Biochemist: Which surface does this antibody Fv cover on its target, a site-specific integrase/recombinase from Bradyrhizobium?

The target sequence is: MILTDRLCEKRVAQRTKFYDRKCPGLYVSITAAGVATFSFKFTDRQTGKQRTGWLGIYNPETFTVEDARSKVYGLKAMGARPWPRPSATRRL

The starting binder is: VH: QVQLVQSGAEVKKPGASVKVSCKGSGYTFTKYYMHWVRQAPGQRLEWIGEINPKNDPTKYNQKFKGRVTLTVDISASTAYMELSSLRSEDTAVYYCARFYTYTPPFGFDIWGQGTLVTVSS VL: DVVMTQSPLSLPVTPGEPASISCRSSQSLFWEFIYKSLNWYLQKPGQSPQLLIYGASNRASGVPDRFSGSGSGTDFTLKISRVEAEDVGVYYCMQTEFSPLTFGQGTKVEIK

Computed backbone of the complex, before any changes:
């Protein structure tokens, strides 16, 4: 599907991922409490393994779908290097 | 000061309905979900449901579906929980609690003082 | 529904002792790297619950640093490094990953 800000407001019964057709690898993960987090899946060119990088938490005023797409495009423009593995826990 | 102030204690008979109010002040009411949680004597906290003042999809714990209605009055910054077809096991303290989805702490940071609802014959 | 199981259910302590409370979820609350959907609340006698810990390990505003949270997946822990008299009450874990939101049974901390 094509991600929209309205989709990021969707209420779900359990954590659900929605992938963006417009920006391949970009997805939002929404919890039952409604917290929506953007991430980007990519393939590490050295190992062939999929990796995931954190992008940010959806906020209709400060970090929208368009902002998440722009962040991905900026990372790709920097030479498509694999993102570092995130820590197992990240403070919010 | 941010606070949630609930309506007073209620005594009801089985089969009746109760409507508890929760007035928010000191914050932008429409930015937060309002959740309802109850606690029967000596029991754990139990989630009832949630309502978004801006966007009207409500979500209810399936246990209460058909008996609970959550509403808001934005102009009064007040949320309401109505529970119908009351039973003796509905005797509990009912809390409202707010939740903001876009920044930490991602939890119920402010609770109302609680409203005791007693259901007895 | 996700069942949250706390241990112990009753925890008598002497002031100045450490305390540790376990919470186990019937389904994993961990996802890869960012947000753990696990909160801790304290309900002091005669009061509403108050948020202590969010995201498994982050202290809420105004919570003393003697409180710490840890864990991932299905196993979570709240620790109090030195219990004070004001810490008495019932501690609850809560998960926000799944609907309905669910709480543990509570752990009653009291002075012995």
């Amino acid at each position: 599907m094509i991600l929209t800000d309205r989709l990021c407001e969707k209420r779900v019964a359990q954590r659900t991922k929605f992938y963006d057709r417009k920006c391949p690898g970009l997805y939002v993960s929404i919890t039952a409490a409604g917290v929506a987090t953007f991430s980007f899946k990519f393939t590490d060119r050295q190992t062939g393994k999929q990796r995931t990088g954190w992008l940010g938490i959806y906020n209709p005023e400060t970090f929208t779908v368009e902002d998440a797409r722009s962040k991905v495009y900026g990372l790709k423009a920097m030479g498509a290097r694999p993102w570092p593995r995130p820590s197992a826990t990240r403070r919010l | 000061q941010v606070q949630l102030v609930q309506s007073g204690a209620e005594v009801k008979k089985p089969g009746a309905s109760v409507k508890v109010s929760c007035k928010g002040s000191g914050y932008t009411f429409t930015k937060y979900y309002m959740h309802w949680v109850r606690q029967a004597p000596g029991q754990r906290l139990e989630w009832i449901g949630e309502i978004n003042p801006k966007n009207d999809p409500t979500k209810y714990n399936q246990k209460f579906k058909g008996r609970v209605t959550l509403t808001v009055d934005i102009s009064a910054s007040t949320a309401y929980m109505e529970l119908s077809s009351l039973r003796s096991e509905d005797t509990a303290v009912y809390y409202c609690a707010r939740f903001y989805t876009y920044t930490p702490p991602f939890g119920f940071d402010i609770w109302g003082q609680g409203t005791l609802v007693t259901v007895s014959s | 529904d996700v069942v949250m199981t706390q241990s112990p259910l009753s925890l008598p302590v002497t002031p100045g002792e450490p305390a540790s409370i376990s919470c186990r979820s019937s389904q994993s609350l961990f996802w890869e790297f960012i947000y753990k959907s696990l909160n801790w609340y304290l309900q002091k006698p005669g009061q509403s619950p108050q948020l202590l810990i969010y995201g498994a390990s982050n202290r809420a505003s105004g919570v003393p640093d003697r409180f710490s949270g840890s864990g991932s997946g299905t196993d979570f822990t709240l620790k109090i490094s030195r219990v004070e008299a004001e810490d008495v009450g019932v501690y609850y874990c809560m998960q926000t990953e799944f609907s309905p939101l669910t709480f543990g049974q509570g752990t009653k901390v009291e002075i012995k």

Structural biologist: It covers the target loop from Arg11 to Arg15, the turn around Ala33, and a stretch from Thr52 to Pro60. Numbering is sequential along each chain, and binder residues are marked VH or VL. All structures and outcomes here are computed predictions of the interface, not measurements.

Biochemist: Do VL tyrosine 54 to isoleucine and VL glutamate 97 to phenylalanine reduce the hold on the target?

Structural biologist: Yes, the predicted hold is greatly reduced. In the starting parent, VL Tyr54 rests against target Leu92, while VL Glu97 forms a salt bridge with target Arg15. The variant cannot be placed reliably, so blaming the lost charge pair is only an inference.

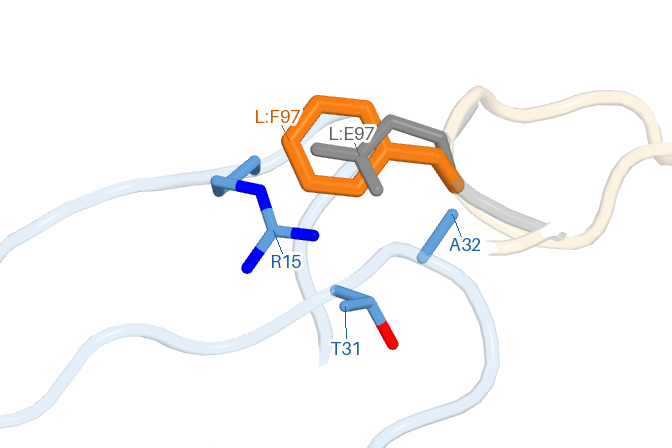
VL glutamate 97 to phenylalanine is laid onto the parent's pose near target Arg15, Thr31 and Ala32, with the old side chain gray, the new orange and the target blue. Dashes in these pictures mark polar contacts in a single prediction; the text goes by what most predictions agree on, which may be fewer bonds.

Biochemist: Rate VL tryptophan 31 to tyrosine with VL phenylalanine 33 to aspartate.

Structural biologist: Beneficial, the predictions suggest, and this becomes the parent. VL Tyr31 keeps the contact with target Arg15 and adds a hydrogen bond to Lys17. VL Asp33 trades packing against target Thr52, Gly53 and Trp54 for a backbone hydrogen bond with Arg90. Either substitution could be responsible.

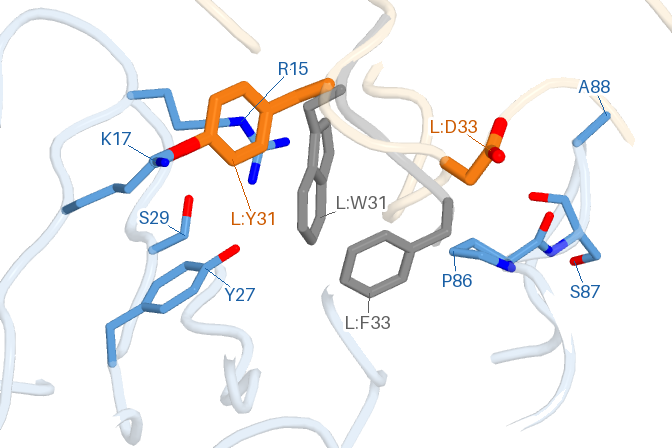
VL tryptophan 31 to tyrosine and phenylalanine 33 to aspartate appear with target Arg15, Lys17 and Tyr27.

Biochemist: With VH tyrosine 102 to glycine and VH phenylalanine 106 to tyrosine, does the variant bind less or more avidly?

Structural biologist: Far less avidly, by prediction, with no dependable pose. The parent's VH Tyr102 lies against target Glu9 and Tyr58 through Pro60, and VH Phe106 against Val35, Ile57 and Leu92. Removing one ring and adding a hydroxyl beside hydrophobic residues could both unsettle CDR-H3.

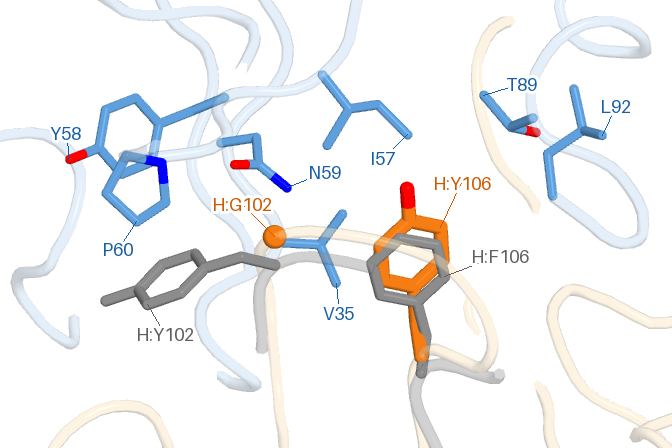
VH tyrosine 102 to glycine and phenylalanine 106 to tyrosine appear with target Val35, Ile57, Tyr58 and Pro60.

Biochemist: How does VL phenylalanine 98 to tyrosine look for binding?

Structural biologist: Unremarkable, with computed binding about unchanged, so the parent stays. Both rings lean on target Gln14, and the hydroxyl seems to add little.

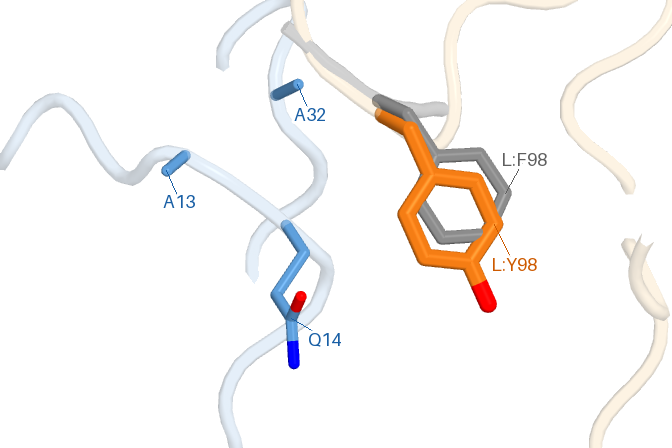
VL phenylalanine 98 to tyrosine is shown beside target Ala13, Gln14 and Ala32.

Biochemist: Would a variant with VH glutamate 50 to glutamine and VH phenylalanine 106 to methionine lose grip?

Structural biologist: Yes, its modelled grip loosens. Neutral VH Gln50 only grazes target Arg11, where glutamate makes a salt bridge. VH Met106 keeps target Val35 and Ile57 but loses Leu92. VH Lys59 also loses its hydrogen bonds to the target backbone, so several causes are possible.

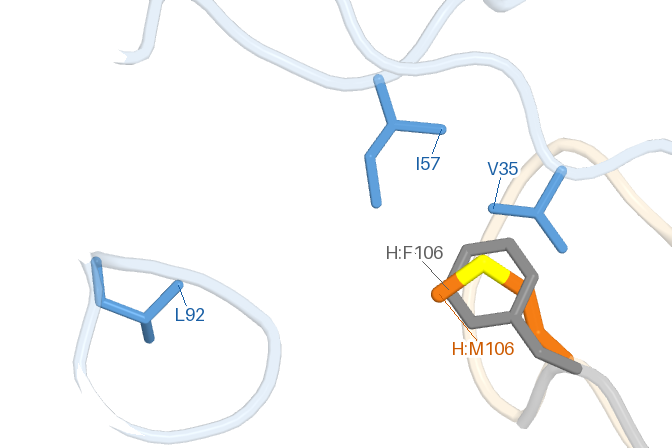
VH phenylalanine 106 to methionine is shown with target Val35, Ile57 and Leu92.

Biochemist: How would you describe the impact of VH tyrosine 102 to methionine with VL lysine 36 to phenylalanine?

Structural biologist: Negative, according to the prediction. VH Met102 still covers target Tyr58 through Pro60 but loses Glu9 and a backbone hydrogen bond with Asn59. VL Lys36 has no steady partner, and phenylalanine there merely brushes the target, apparently offering little compensation.

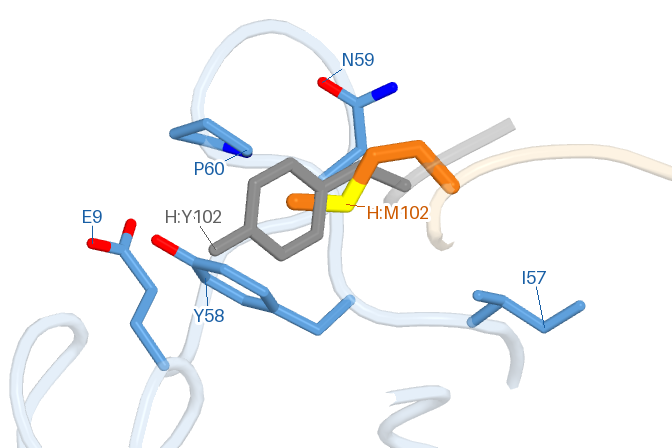
VH tyrosine 102 to methionine appears with target Glu9, Tyr58, Asn59 and Pro60.

Biochemist: Does VH phenylalanine 99 to asparagine weaken the hold?

Structural biologist: Yes, the predicted hold falls sharply, and no trustworthy pose emerges. The parent's VH Phe99 touches only target Ala33, which hardly explains so large a loss. The ring may also support the shape of CDR-H3.

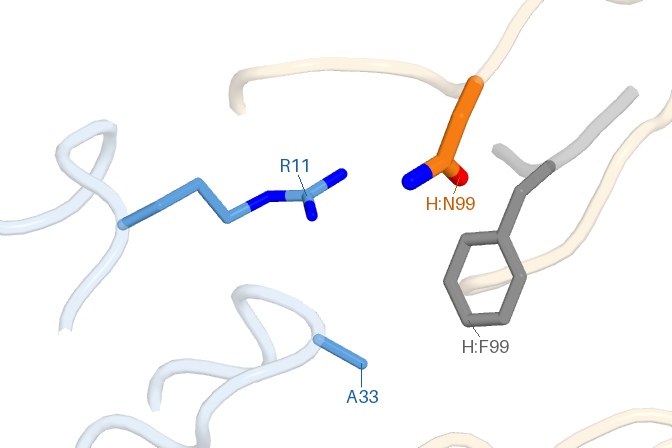
VH phenylalanine 99 to asparagine is drawn near target Arg11 and Ala33.

Biochemist: Rate VH tyrosine 102 to threonine.

Structural biologist: Harmful, as computed. VH Thr102 retains target Tyr58 through Pro60 but, like methionine, loses Glu9 and the backbone bond with Asn59. This lone substitution suggests that the long aromatic side chain spans the patch better.

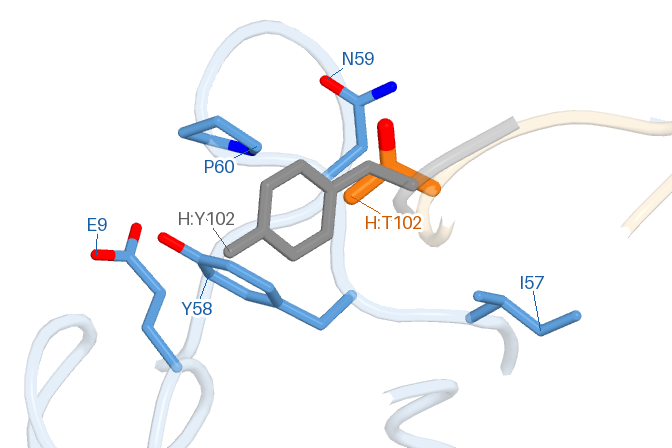
VH tyrosine 102 to threonine appears with target Glu9, Tyr58, Asn59 and Pro60.

Biochemist: Does the VL isoleucine 34 to proline variant bind less or more avidly than the parent?

Structural biologist: More avidly in the prediction, making it the new parent. VL Ile34 contacts target Thr37, whereas proline meets Trp54 and Pro86. VL Asp33 gains a salt bridge with target Arg15, and VH Tyr102 a hydrogen bond to Glu9, though some other contacts go. Proline restricts the backbone and may favor a better-fitting CDR-L1 shape.

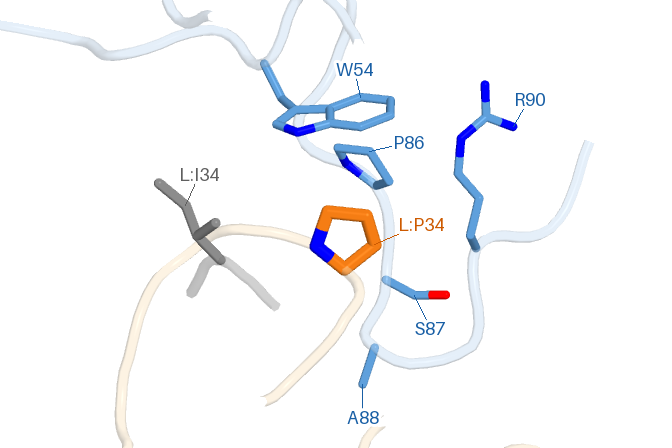
VL isoleucine 34 to proline is shown near target Trp54 and Pro86, with the old binder laid onto the new pose.

Biochemist: How do VL proline 34 to leucine and VL phenylalanine 98 to tryptophan look?

Structural biologist: Poor; predicted binding deteriorates. VL Leu34 shifts from target Trp54 and Pro86 to Arg15, Ser29 and Thr37, and VL Asp33 loses its salt bridge. VL Trp98 still meets target Gln14. A rearranged CDR-L1 is a plausible cause, but the larger ring may contribute.

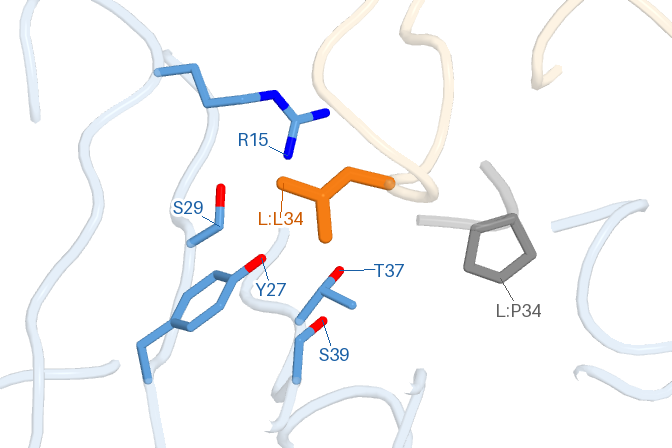
VL proline 34 to leucine is shown near target Arg15, Ser29 and Thr37, with the old binder laid onto the new pose.

Biochemist: Would VH lysine 59 to leucine with VL proline 34 to phenylalanine cost any grip?

Structural biologist: Yes, the grip is expected to loosen. VH Lys59 sits near the like charge of target Arg11, yet hydrogen-bonds to the backbone of Val12 and Ala32. Leucine removes both the repulsion and the bonds. VL Phe34 still reaches target Trp54 but lacks proline's constraint, so either change could matter.

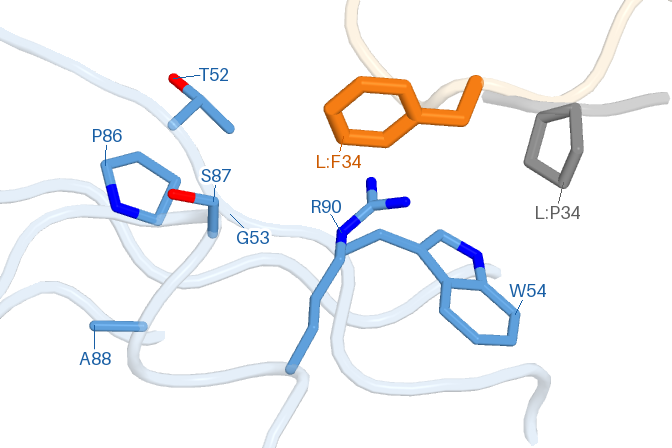
VL proline 34 to phenylalanine appears with target Gly53, Trp54 and Pro86.

Biochemist: What is the impact of VH tyrosine 100 to lysine with VL glutamate 97 to tyrosine?

Structural biologist: Negative, as modelled. VL Tyr97 keeps backbone pairing with target Arg15 and adds contacts with Thr31 and Ala32, but forfeits the salt bridge. That loss may matter, although VH position 100, with no steady target contact either way, could act indirectly.

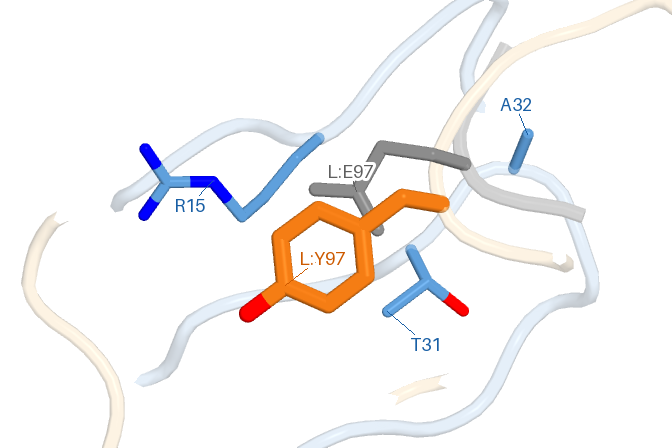
VL glutamate 97 to tyrosine is drawn beside target Arg15, Thr31 and Ala32.

Biochemist: Do VL tyrosine 31 to aspartate and VL phenylalanine 98 to tyrosine reduce the hold?

Structural biologist: No, the predicted hold becomes firmer, and both pass into the parent. VL Tyr31 contacts target Arg15, Lys17, Tyr27 and Ser29, while aspartate has no steady partner, and VL Tyr98 simply stays on Gln14. Those contacts don't explain the gain. Negative charge near a basic patch may help, as may new hydrogen bonds from VL Asp33 to target Thr37 and from VL Glu97's backbone to Ala32.

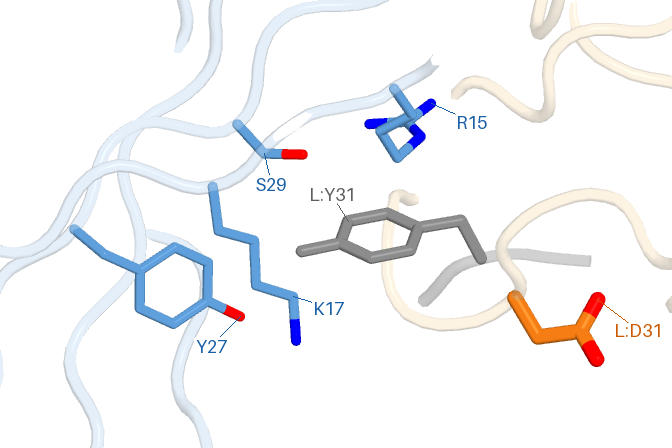
VL tyrosine 31 to aspartate appears with target Arg15, Lys17, Tyr27 and Ser29.

Biochemist: Rate VH glutamate 50 to arginine with VL tyrosine 98 to tryptophan.

Structural biologist: Very harmful, by prediction. VH Arg50 reaches the backbone of target Ala32 and Ala33, but replaces the Arg11 salt bridge with like charges, and VH Lys59 loses its hydrogen bonds. VL Trp98 keeps target Gln14. Charge reversal seems the likelier cause, though it isn't isolated.

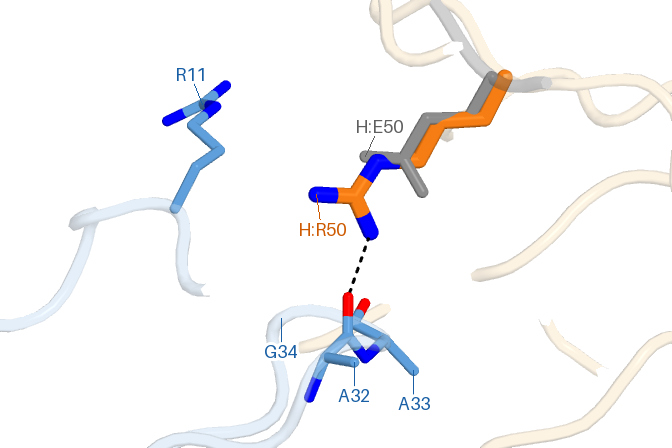
VH glutamate 50 to arginine is shown with target Arg11, Ala32 and Ala33.

Biochemist: Does VL tyrosine 98 to phenylalanine make binding less or more avid?

Structural biologist: About equally avid, as computed, so the parent keeps tyrosine. Either ring rests on target Gln14. This points to VL Asp31 as the source of the gain when it arrives together with VL Tyr98.

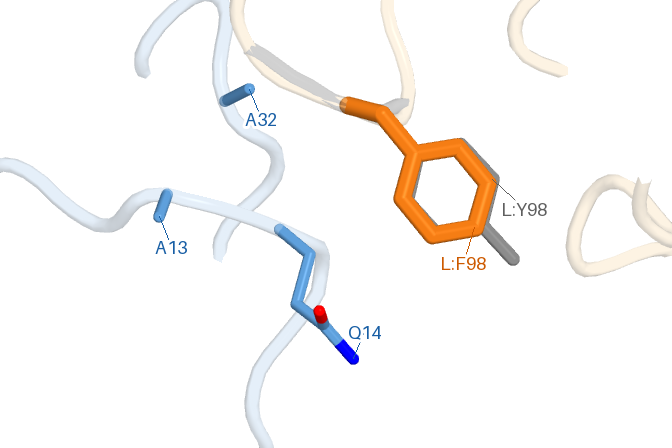
VL tyrosine 98 to phenylalanine is drawn beside target Ala13, Gln14 and Ala32.

Biochemist: How does VL phenylalanine 30 to aspartate look?

Structural biologist: Poor; modelled binding declines. VL Phe30 only skims target Arg15, and aspartate forms a salt bridge with it. However, VH Tyr102 loses its bond to target Glu9, VH Pro104 leaves Ile57, and VL Tyr35 leaves Trp54. The new charge pair seems to come at the expense of fit elsewhere.

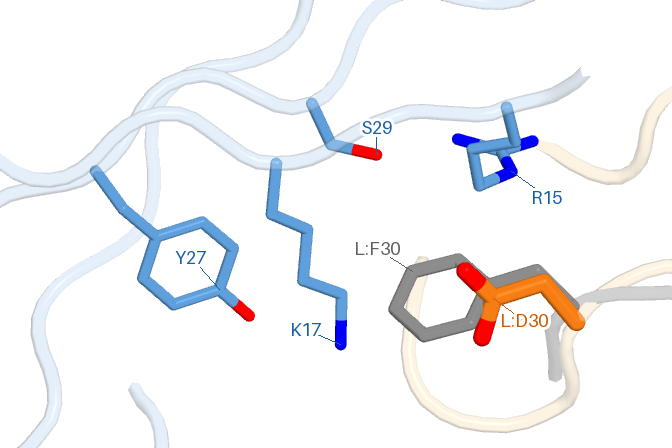
VL phenylalanine 30 to aspartate appears with target Arg15, Lys17, Tyr27 and Ser29.

Biochemist: Would a variant with VH threonine 101 to isoleucine and VH tyrosine 102 to glycine lose grip?

Structural biologist: Yes, its predicted grip loosens. VH Ile101 touches target Gly34 as threonine does. VH Gly102 makes only a backbone hydrogen bond with target Asn59, giving up the ring's packing and its bond to Glu9. That fits the other replacements of this tyrosine, though isoleucine may contribute.

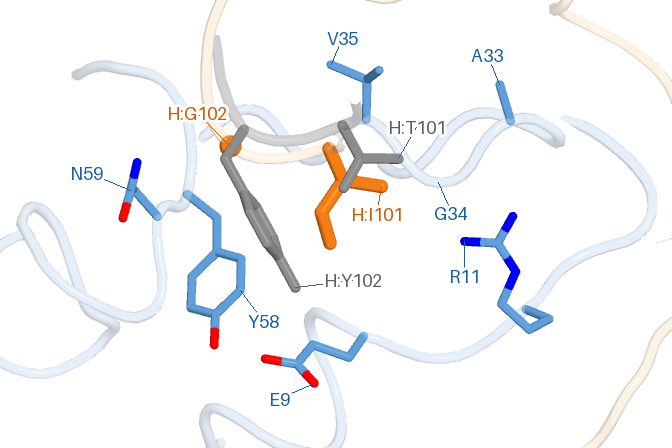
VH threonine 101 to isoleucine and tyrosine 102 to glycine appear with target Glu9, Gly34, Tyr58 and Asn59.

Biochemist: Which design is best overall?

Structural biologist: The current parent, which differs from the start by VL Asp31, Asp33, Pro34 and Tyr98. Its predicted binding is far better than the start's, and its interface is modelled with confidence.

Its sequence is: VH: QVQLVQSGAEVKKPGASVKVSCKGSGYTFTKYYMHWVRQAPGQRLEWIGEINPKNDPTKYNQKFKGRVTLTVDISASTAYMELSSLRSEDTAVYYCARFYTYTPPFGFDIWGQGTLVTVSS VL: DVVMTQSPLSLPVTPGEPASISCRSSQSLFDEDPYKSLNWYLQKPGQSPQLLIYGASNRASGVPDRFSGSGSGTDFTLKISRVEAEDVGVYYCMQTEYSPLTFGQGTKVEIK

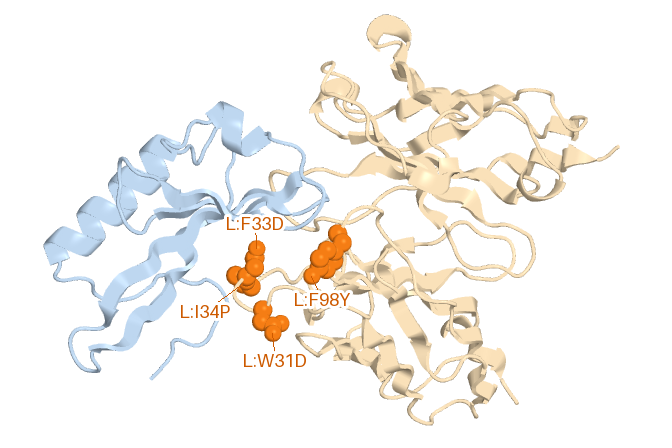
The whole final complex shows the target in pale blue, the binder in pale orange, and side chains that differ from the start as orange spheres.

Biochemist: What does this target want from a binder?

Structural biologist: The predictions favor acidic partners for its arginines: VH Glu50 for target Arg11, and VL Glu97 and Asp33 for target Arg15. They favor aromatic rings in CDR-H3, with VH Phe99 on target Ala33 and Val35, VH Phe106 on Val35 and Ile57, and VH Tyr102 bridging Glu9 and the Tyr58 loop. Single substitutions support VH Phe99 and Tyr102, while evidence for the others comes from pairs.

In CDR-L1, they favor VL Pro34 against target Trp54 and a small acidic residue at VL position 31. VL position 98 accepts phenylalanine or tyrosine against target Gln14. The predictions argue against removing or reversing the acidic charges, shrinking the CDR-H3 rings, and probably sacrificing VH Lys59's bonds to the target backbone. They also discourage adding acid indiscriminately, since VL Asp30 gains a salt bridge yet lowers predicted binding.